# Tuning a minibinder against an NAD-dependent epimerase/dehydratase

Target sequence: MSNYNRNLIHEASILRVTNTYRVGQAIKPGFGVIPTLVNALRTGDSFKIFGSGNMQRDYVNVVDVQRAIAAAIDAGGAGVVNIGTGRGTSINELIAEVQELSGRTLNVEYVEADKNEPTYYQLDISRAENALGWKPTVSLREGLTQILGMADLL

Starting binder sequence: SKFPLISSIEETDNELIIRFKSGQTVTIRLTRPRDDEEDEYEYGYAEVEIEISPGISEREKRDVLELSEEFLNKIIDSQ

Here is the predicted structure of the unmutated complex.
């Protein structure tokens, strides 16, 4: 008779973590879209968008990812859960948010690119709440505010 | 050693594997849903898959949290 232990085979926790950003990461071009955008705001350099800028991503703060890891360890075996904010944000929306928060205008340049454009992206994070008691605590607006504050751009 | 509960740590540019003497494991793997080499800098993206054995102990938890934080920050800072 096989000796299957449900906890050993089917009870691992798999966290599918979406695009993670960190307050305090270096503000330089080429290190992800958020630091590149903030660098362009600081320098006045052109920020180039390849395509329409409507492609959405879910940006989650690394602090909440660490909380998810801790929660998964405490839960023991939560199966597969998505870790994110549950909200898709386009590059165009990032630009608008950063301009509103900073009171500054980005120098934006759209460059032609031949790509399919997703309409909406919304990560289902309900399983993380149900299985882990986890939900995000840092909104993208709060994270952007902290980043802009550290860069002296508020 | 700094981590007496760990039997091995394997790290690459996109993967961290922690194996404990207890037999438990944690794997952090960078996922790249897209490979665009046409001078587009739109992103900056990385999705991460983290697999955690169900029997990680409270003592092992501290090591997991420290190592995962270091690795995630490295990935994020190097995108």
């Amino acid at each position: 008779m096989s000796n299957y232990n449900r906890n050993l085979i089917h009870e691992a926790s798999i966290l599918r973590v979406t695009n993670t950003y960190r307050v305090g990461q270096a503000i330089k071009p080429g290190f992800g879209v958020i630091p590149t955008l903030v660098n362009a705001l600081r320098t006045g350099d052109s920020f180039k968008i390849f395509g329409s800028g409507n492609m959405q991503r879910d940006y989650v703060n690394v602090v909440d990812v660490q909380r998810a890891i801790a929660a998964a360890i405490d839960a023991g075996g939560a199966g597969v859960v998505n870790i994110g904010t549950g909200r898709g944000t386009s590059i165009n929306e990032l630009i608008a948010e950063v301009q509103e928060l900073s009171g500054r205008t980005l120098n934006v340049e759209y460059v032609e690119a031949d790509k399919n454009e997703p309409t909406y992206y919304q990560l289902d994070i309900s399983r993380a709440e149900n299985a882990l008691g986890w939900k995000p605590t840092v909104s993208l607006r709060e994270g952007l505010t902290q980043i802009l504050g550290m860069a002296d751009l508020l | 050693s700094k981590f007496p509960l760990i039997s091995s740590i394997e790290e690459t540019d996109n993967e961290l594997i922690i194996r404990f003497k207890s037999g438990q494991t944690v794997t952090i793997r960078l996922t790249r849903p897209r490979d665009d080499e046409e001078d587009e800098y739109e992103y900056g993206y990385a999705e991460v898959e983290i697999e955690i054995s169900p029997g990680i102990s409270e003592r092992e938890k501290r090591d997991v949290l420290e190592l995962s934080e270091e690795f995630l920050n490295k990935i994020i800072d190097s995108q």

The target is an NAD-dependent epimerase/dehydratase family protein from Antarcticimicrobium luteum, and the binder has 79 residues. All structures and outcomes here are computed, and none has been tested experimentally.

The starting site has three parts. The binder's fourth strand pairs with a target strand, with backbone hydrogen bonds from binder Val48, Ile50 and Ile52 to target Val17, Leu15 and Ser13. The binder's helix lies along target Val62 to Asp74 and reaches target Arg22. The binder loop before the fourth strand touches target Thr36, Phe47, Phe50 and Arg57.

Each trial changes the baseline, the best binder so far, and its changes carry forward only if they improve on it.

## Trial 1

Changing Glu40 to Lys and Tyr45 to Asn is computed to be neutral. These binder loop positions give up their packing against target Phe50 and Arg57, respectively. The pose shifts, and binder Ala46 replaces Val48 as the backbone partner of target Val17, so the new pairing may offset the losses.

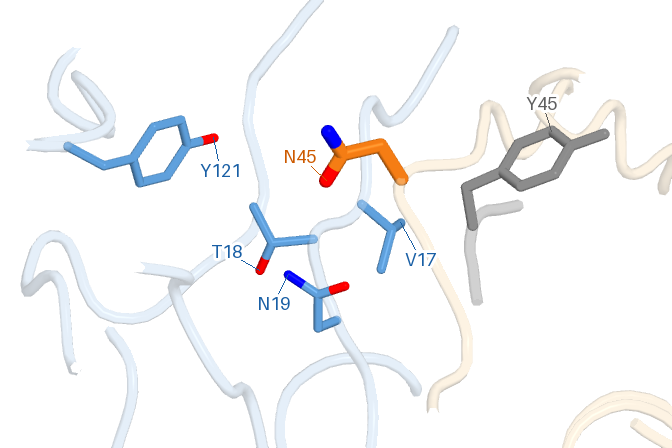
Tyr45 to Asn near target Val17, Thr18, Asn19 and Tyr121, with the old binder overlaid on the new pose (old side chain gray, new orange, target blue). In every panel, a dashed line is a polar contact in that particular model; the text counts only contacts that most of the models share.

## Trial 2

The variant with Gly44 to Asn and Ile76 to Asp underperforms in silico. On the binder helix, Ile76 nestles among target Thr20, Tyr21, Arg22 and Val62, whereas Asp only grazes that area. A carboxylate probably suits this partly nonpolar patch poorly, although the loop change at 44 and a shifted pose could also contribute.

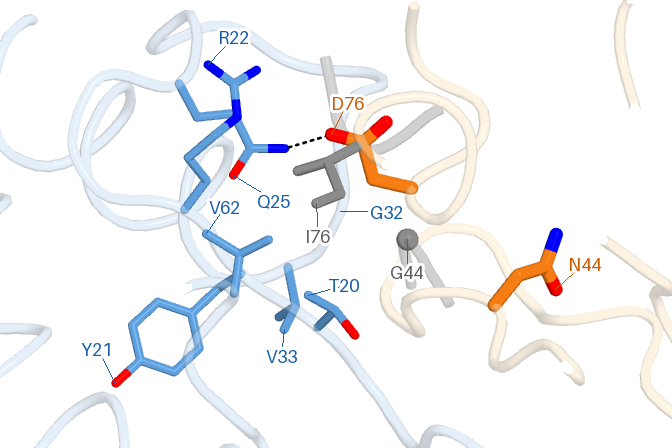
Ile76 to Asp and Gly44 to Asn, with target Thr20, Tyr21, Arg22 and Val62.

## Trial 3

Asp77 to Ser is inferior by the score. Near the end of the binder helix, a salt bridge to target Arg22 becomes a hydrogen bond, with some packing against target Gln25. The helix also loses its hydrogen bonds to target Gln66. The charge pair may help hold the whole helix in place.

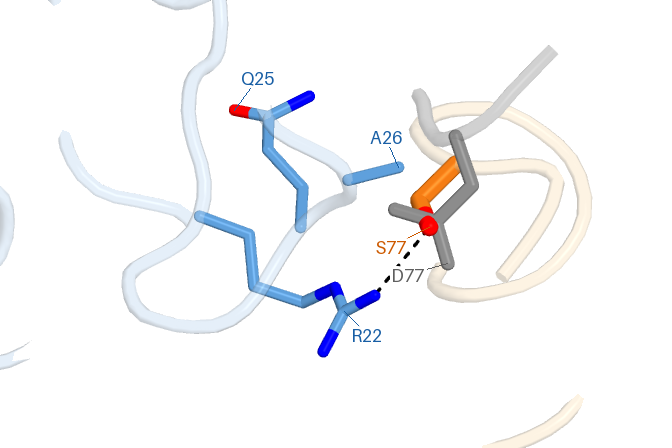
Asp77 to Ser beside target Arg22, Gln25 and Ala26.

## Trial 4

On its own, Tyr45 to Asn ties with the baseline in silico. The smaller side chain leaves target Arg57, and the binder strand slips by two residues, so that Ala46 and Val48 pair with target Val17 and Leu15. Such a slip preserves which way a strand's side chains face, which may be why it is tolerated here.

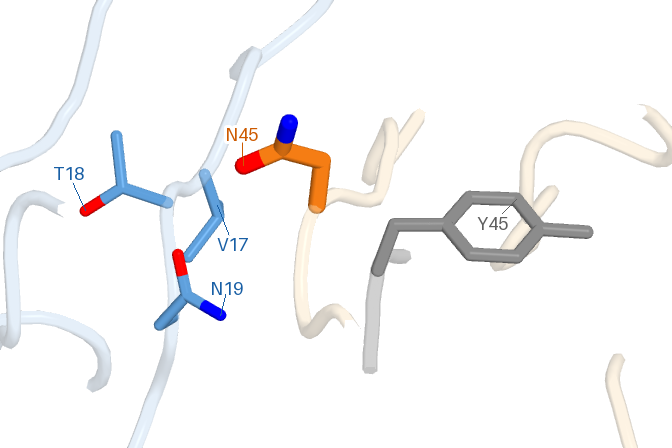
Tyr45 to Asn near target Val17, Thr18 and Asn19, with the old binder overlaid on the new pose.

## Trial 5

Together, Glu51 to Tyr and Lys61 to Val are computed to be strongly unfavorable. Binder strand position 51 rests against target Ile14 either way. On the helix, Lys61 lies across target Ala70 and Ile73 and forms a salt bridge with target Asp74, while Val keeps only Ile73. Losing lysine's reach and charge is a plausible cause, but neither change is tested alone.

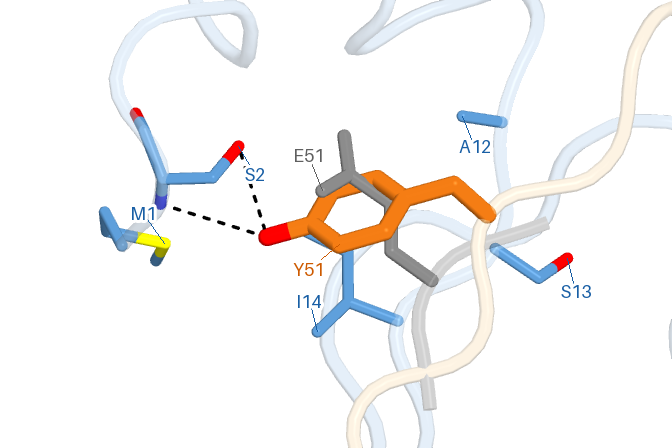
Glu51 to Tyr with target Ala12, Ser13 and Ile14.

## Trial 6

Arg34 to Lys with Tyr41 to Arg comes out level by the score. Binder loop position 34 has no stable target contact in either form. Tyr41 sits against target Thr36, Phe47, Lys48 and Phe50, and Arg abandons them as the strand slips. Despite its extensive contacts, that tyrosine appears dispensable.

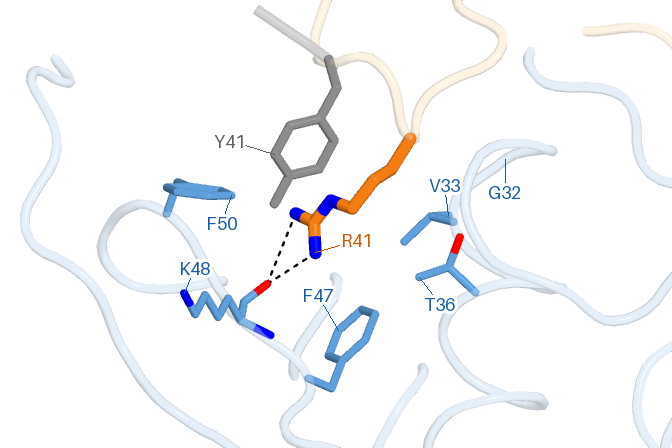
Tyr41 to Arg near target Thr36, Phe47, Lys48 and Phe50, with the old binder overlaid on the new pose.

## Trial 7

Changing Glu40 to Pro and Tyr45 to Trp makes little computed difference. In the binder loop, Pro40 only brushes target Phe50, and the ring at 45 moves from target Arg57 to Arg16 and Val17. The strand slips again, apparently exchanging one arrangement for a comparable one.

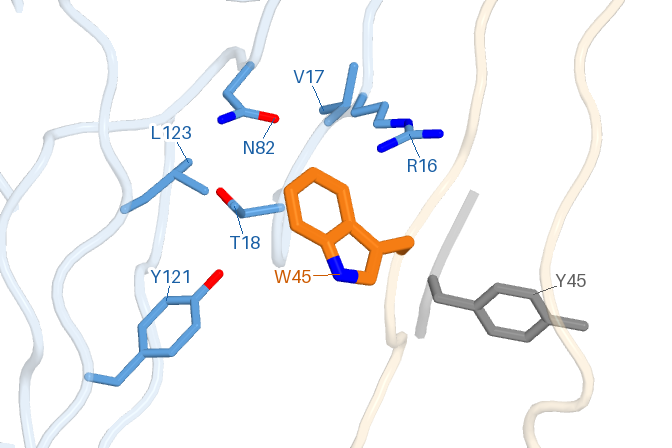
Tyr45 to Trp near target Arg16 and Val17, with the old binder overlaid on the new pose.

## Trial 8

The pair Glu42 to Met and Tyr43 to Phe matches the baseline in silico. Binder position 42 leaves target Ile91, while the ring at 43, previously just skimming target Met55 and Arg57, settles against target Val33 and Phe47. The nonpolar packing gained may balance what is lost.

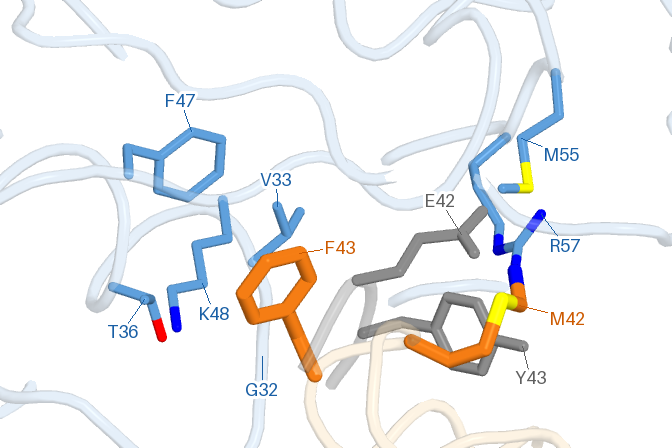
Tyr43 to Phe and Glu42 to Met, with target Val33, Phe47, Met55 and Arg57.

## Trial 9

Combining Ile52 to Leu and Lys61 to Leu is computed to be unfavorable. Binder position 52 keeps target Ile73 but loses Ile69 and its backbone bond to target Ser13. Leu61 preserves the lysine's packing but cannot form its salt bridge to target Asp74. Either a frayed strand end or the missing charge could be responsible.

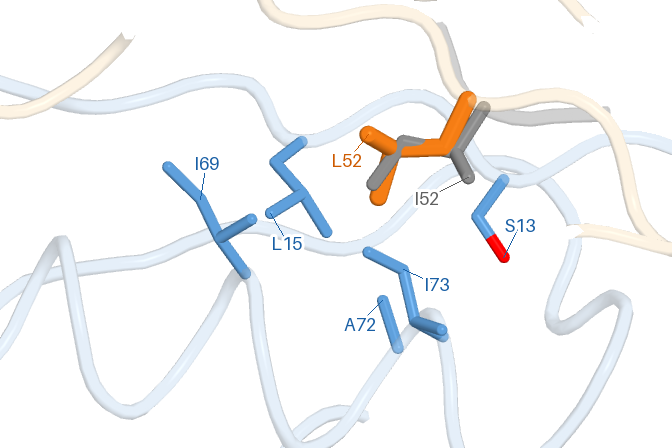
Ile52 to Leu among target Ser13, Leu15, Ile69 and Ile73.

## Trial 10

Tyr43 to His underperforms in silico. This binder loop residue trades glancing contact with target Met55 and Arg57 for equally faint contact with target Phe31, which explains little. Farther away, binder Ile52, Ile56 and Lys61 each lose some packing against the target helix.

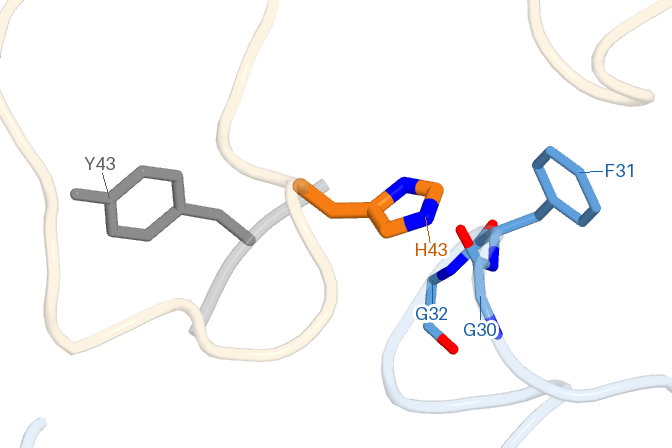
Tyr43 to His near target Gly30, Phe31 and Gly32, with the old binder overlaid on the new pose.

## Trial 11

With Ser68 to Gly and Asp77 to Glu, the design is inferior by the score. Binder Glu77 retains the salt bridge to target Arg22, but Gly68 loses the hydrogen bond to target Gln66, and the pose shifts. Glycine also tends to destabilize helices, making it the likelier cause, though the longer acid is not cleared.

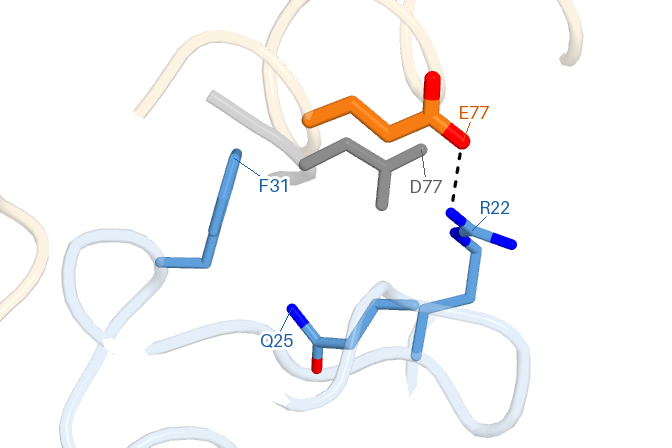
Asp77 to Glu with target Arg22, Gln25 and Phe31.

## Trial 12

Glu40 to Leu is computed to be neutral. The binder loop loses this position's contact with target Phe50 and part of neighboring Tyr41's packing, while binder Leu72 gains contact with target Val62. The new leucine finds no lasting partner, so its hydrophobicity seems to add nothing.

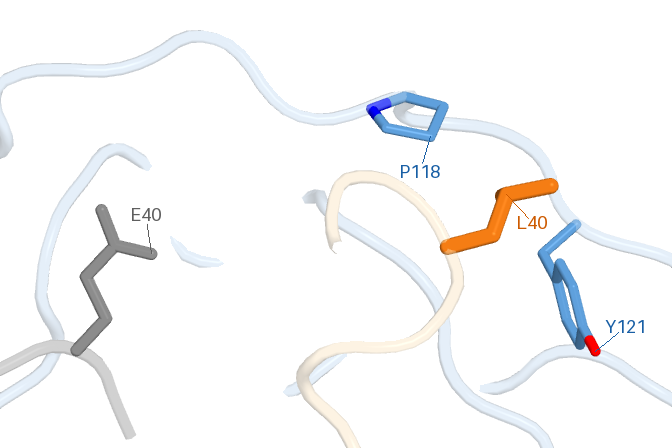
Glu40 to Leu with target Pro118 and Tyr121, the old binder overlaid on the new pose.

## Trial 13

The variant with Glu38 to Arg and Tyr41 to Asp outperforms the baseline in silico, and both changes carry forward. Binder position 38, previously out of contact, now just reaches target Asp114. Asp41 gives up the tyrosine's contacts around target Thr36 and Phe47, and binder Tyr43 gains packing against target Val33. Removing one ring may let the other use this patch, but the two changes cannot be credited separately.

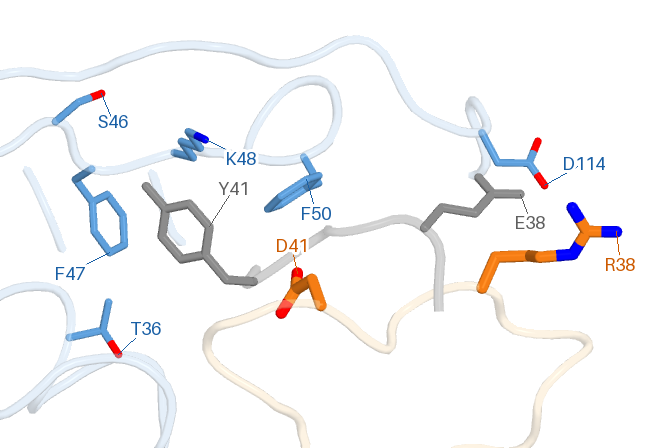
Tyr41 to Asp and Glu38 to Arg, with target Thr36, Phe47, Phe50 and Asp114.

## Trial 14

Against the new baseline, Glu37 to Leu with Asp77 to Val is computed to be unfavorable. Binder loop position 37 has no stable target contact before or after. Val77 loses the salt bridge to target Arg22, and the strand slips. As with serine in trial 3, the result suggests that the negative charge matters.

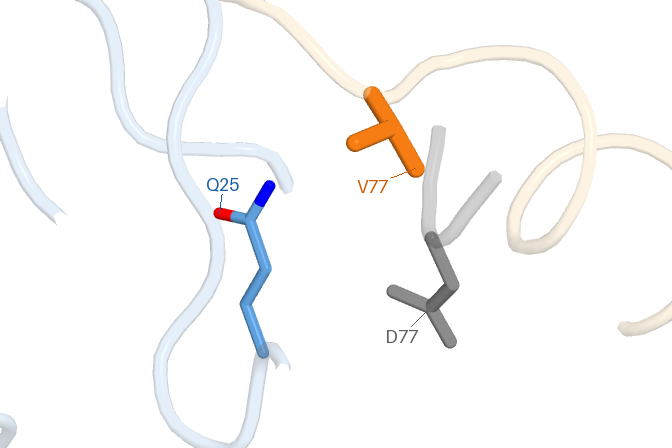
Asp77 to Val near target Gln25, with the old binder overlaid on the new pose.

## Trial 15

Glu49 to Asp is superior by the score and joins the baseline. In the preceding design, this binder strand residue lies against target Ile14 and forms a salt bridge with target Arg16. The shorter Asp loses both, so its own contacts do not explain the gain.

Elsewhere, binder Glu42 gains a salt bridge to target Arg57, binder Ala46 a backbone hydrogen bond to target Thr20, and binder Val48 packing against target Val17. Shortening the side chain may let the strand and loop seat better.

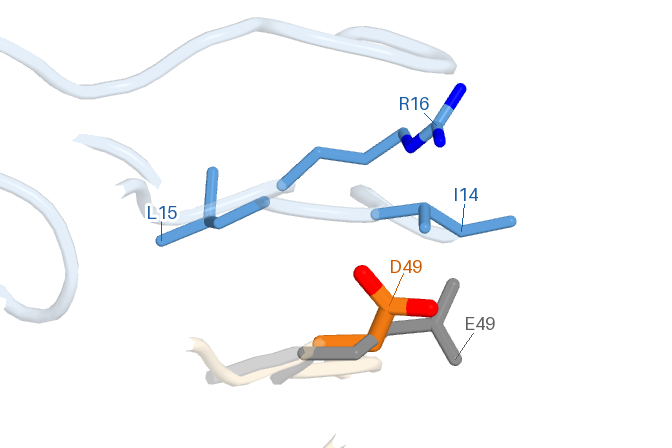
Glu49 to Asp beside target Ile14, Leu15 and Arg16.

## Trial 16

Tyr45 to Asn underperforms this baseline by a wide margin in silico. Binder Tyr45 rests against target Asn19 and Arg57, whereas Asn only hydrogen-bonds to Asn19. The pose shifts, and binder Tyr43 comes off target Val33 and Phe47. The same change is neutral in trial 4, so the remodeled loop seems to depend on this ring in a way the original does not.

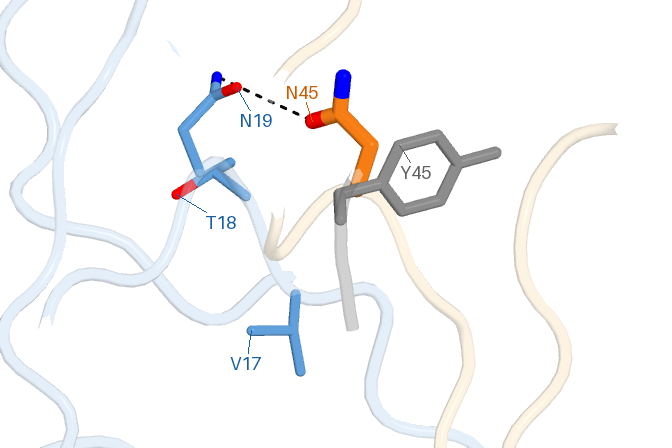
Tyr45 to Asn beside target Val17, Thr18 and Asn19, with the old binder overlaid on the new pose.

## Trial 17

Tyr43 to Phe is level by the score, so the binder keeps Tyr. Both rings contact target Val33, Thr36 and Phe47. Phe loses the hydrogen bonds to target Lys48 and Arg57 but adds packing against target Ile91, suggesting that the ring matters more than its hydroxyl.

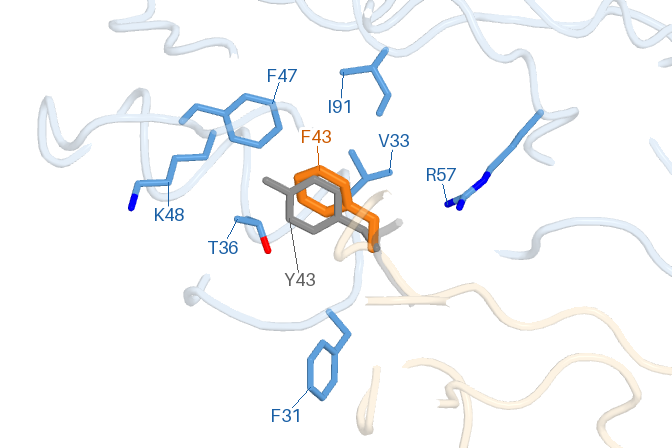
Tyr43 to Phe among target Val33, Thr36, Phe47 and Ile91.

## Trial 18

Changing Ala46 to Pro and Pro54 to Gly is computed to be highly unfavorable. These binder residues flank the pairing strand. Proline, which has no amide hydrogen to donate, loses Ala46's backbone bonding to target Thr20, while Gly54 loses the ring that rests against target His10 and Glu11. Binder Val48 and Ile50 lose packing too, and either change might have loosened the strand.

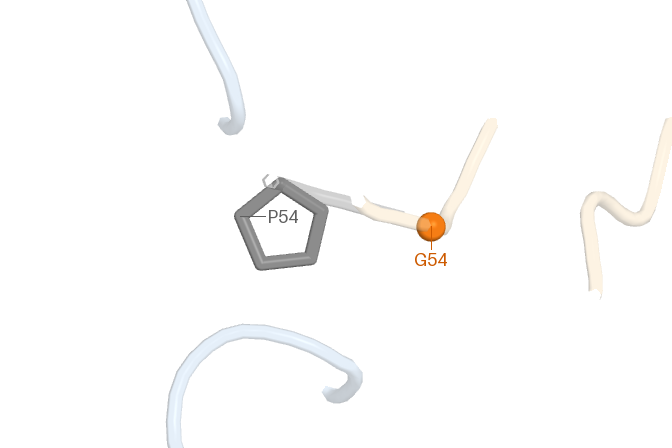
Pro54 to Gly, with the old binder overlaid on the new pose and no target residue close enough to draw.

## The resulting design and what the target favors

The best design comes from trial 15 and carries Glu38 to Arg, Tyr41 to Asp and Glu49 to Asp. It outperforms the start in silico, and its interface is predicted with confidence.

Final binder sequence: SKFPLISSIEETDNELIIRFKSGQTVTIRLTRPRDDERDEDEYGYAEVDIEISPGISEREKRDVLELSEEFLNKIIDSQ

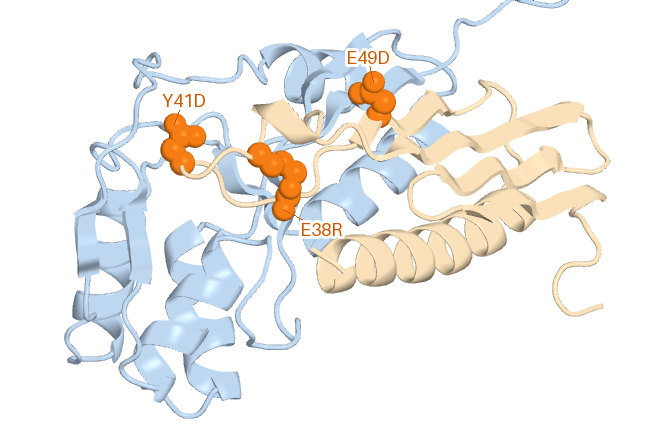
The final complex, with the target pale blue, the binder pale orange and the changed side chains as orange spheres.

The predictions favor a binder strand paired with target Ser13 to Val17, with nonpolar Val48, Ile50 and Ile52 covering target Leu15, Val17 and Ile69. At binder position 49, Asp is preferred to Glu. Flanking Ala46 and Pro54 are best kept, given the large cost of replacing them together with Pro and Gly.

On the binder helix, the favored pattern is Lys61 beside target Asp74, Ser68 hydrogen-bonded to target Gln66, hydrophobic Ile76 against target Tyr21 and Val62, and Asp77 facing target Arg22. Avoid removing those charges, putting Gly at 68 or placing an acid at 76, though only position 77 is tested alone.

In the binder loop, the predictions favor Arg38 with Asp41, Tyr or Phe at 43 against target Val33 and Phe47, and Tyr45 against target Asn19 and Arg57. His at 43 is unfavorable in the starting loop. Asn at 45 is tolerated there but costly in the final one, so a change that looks neutral needs checking again once its surroundings move.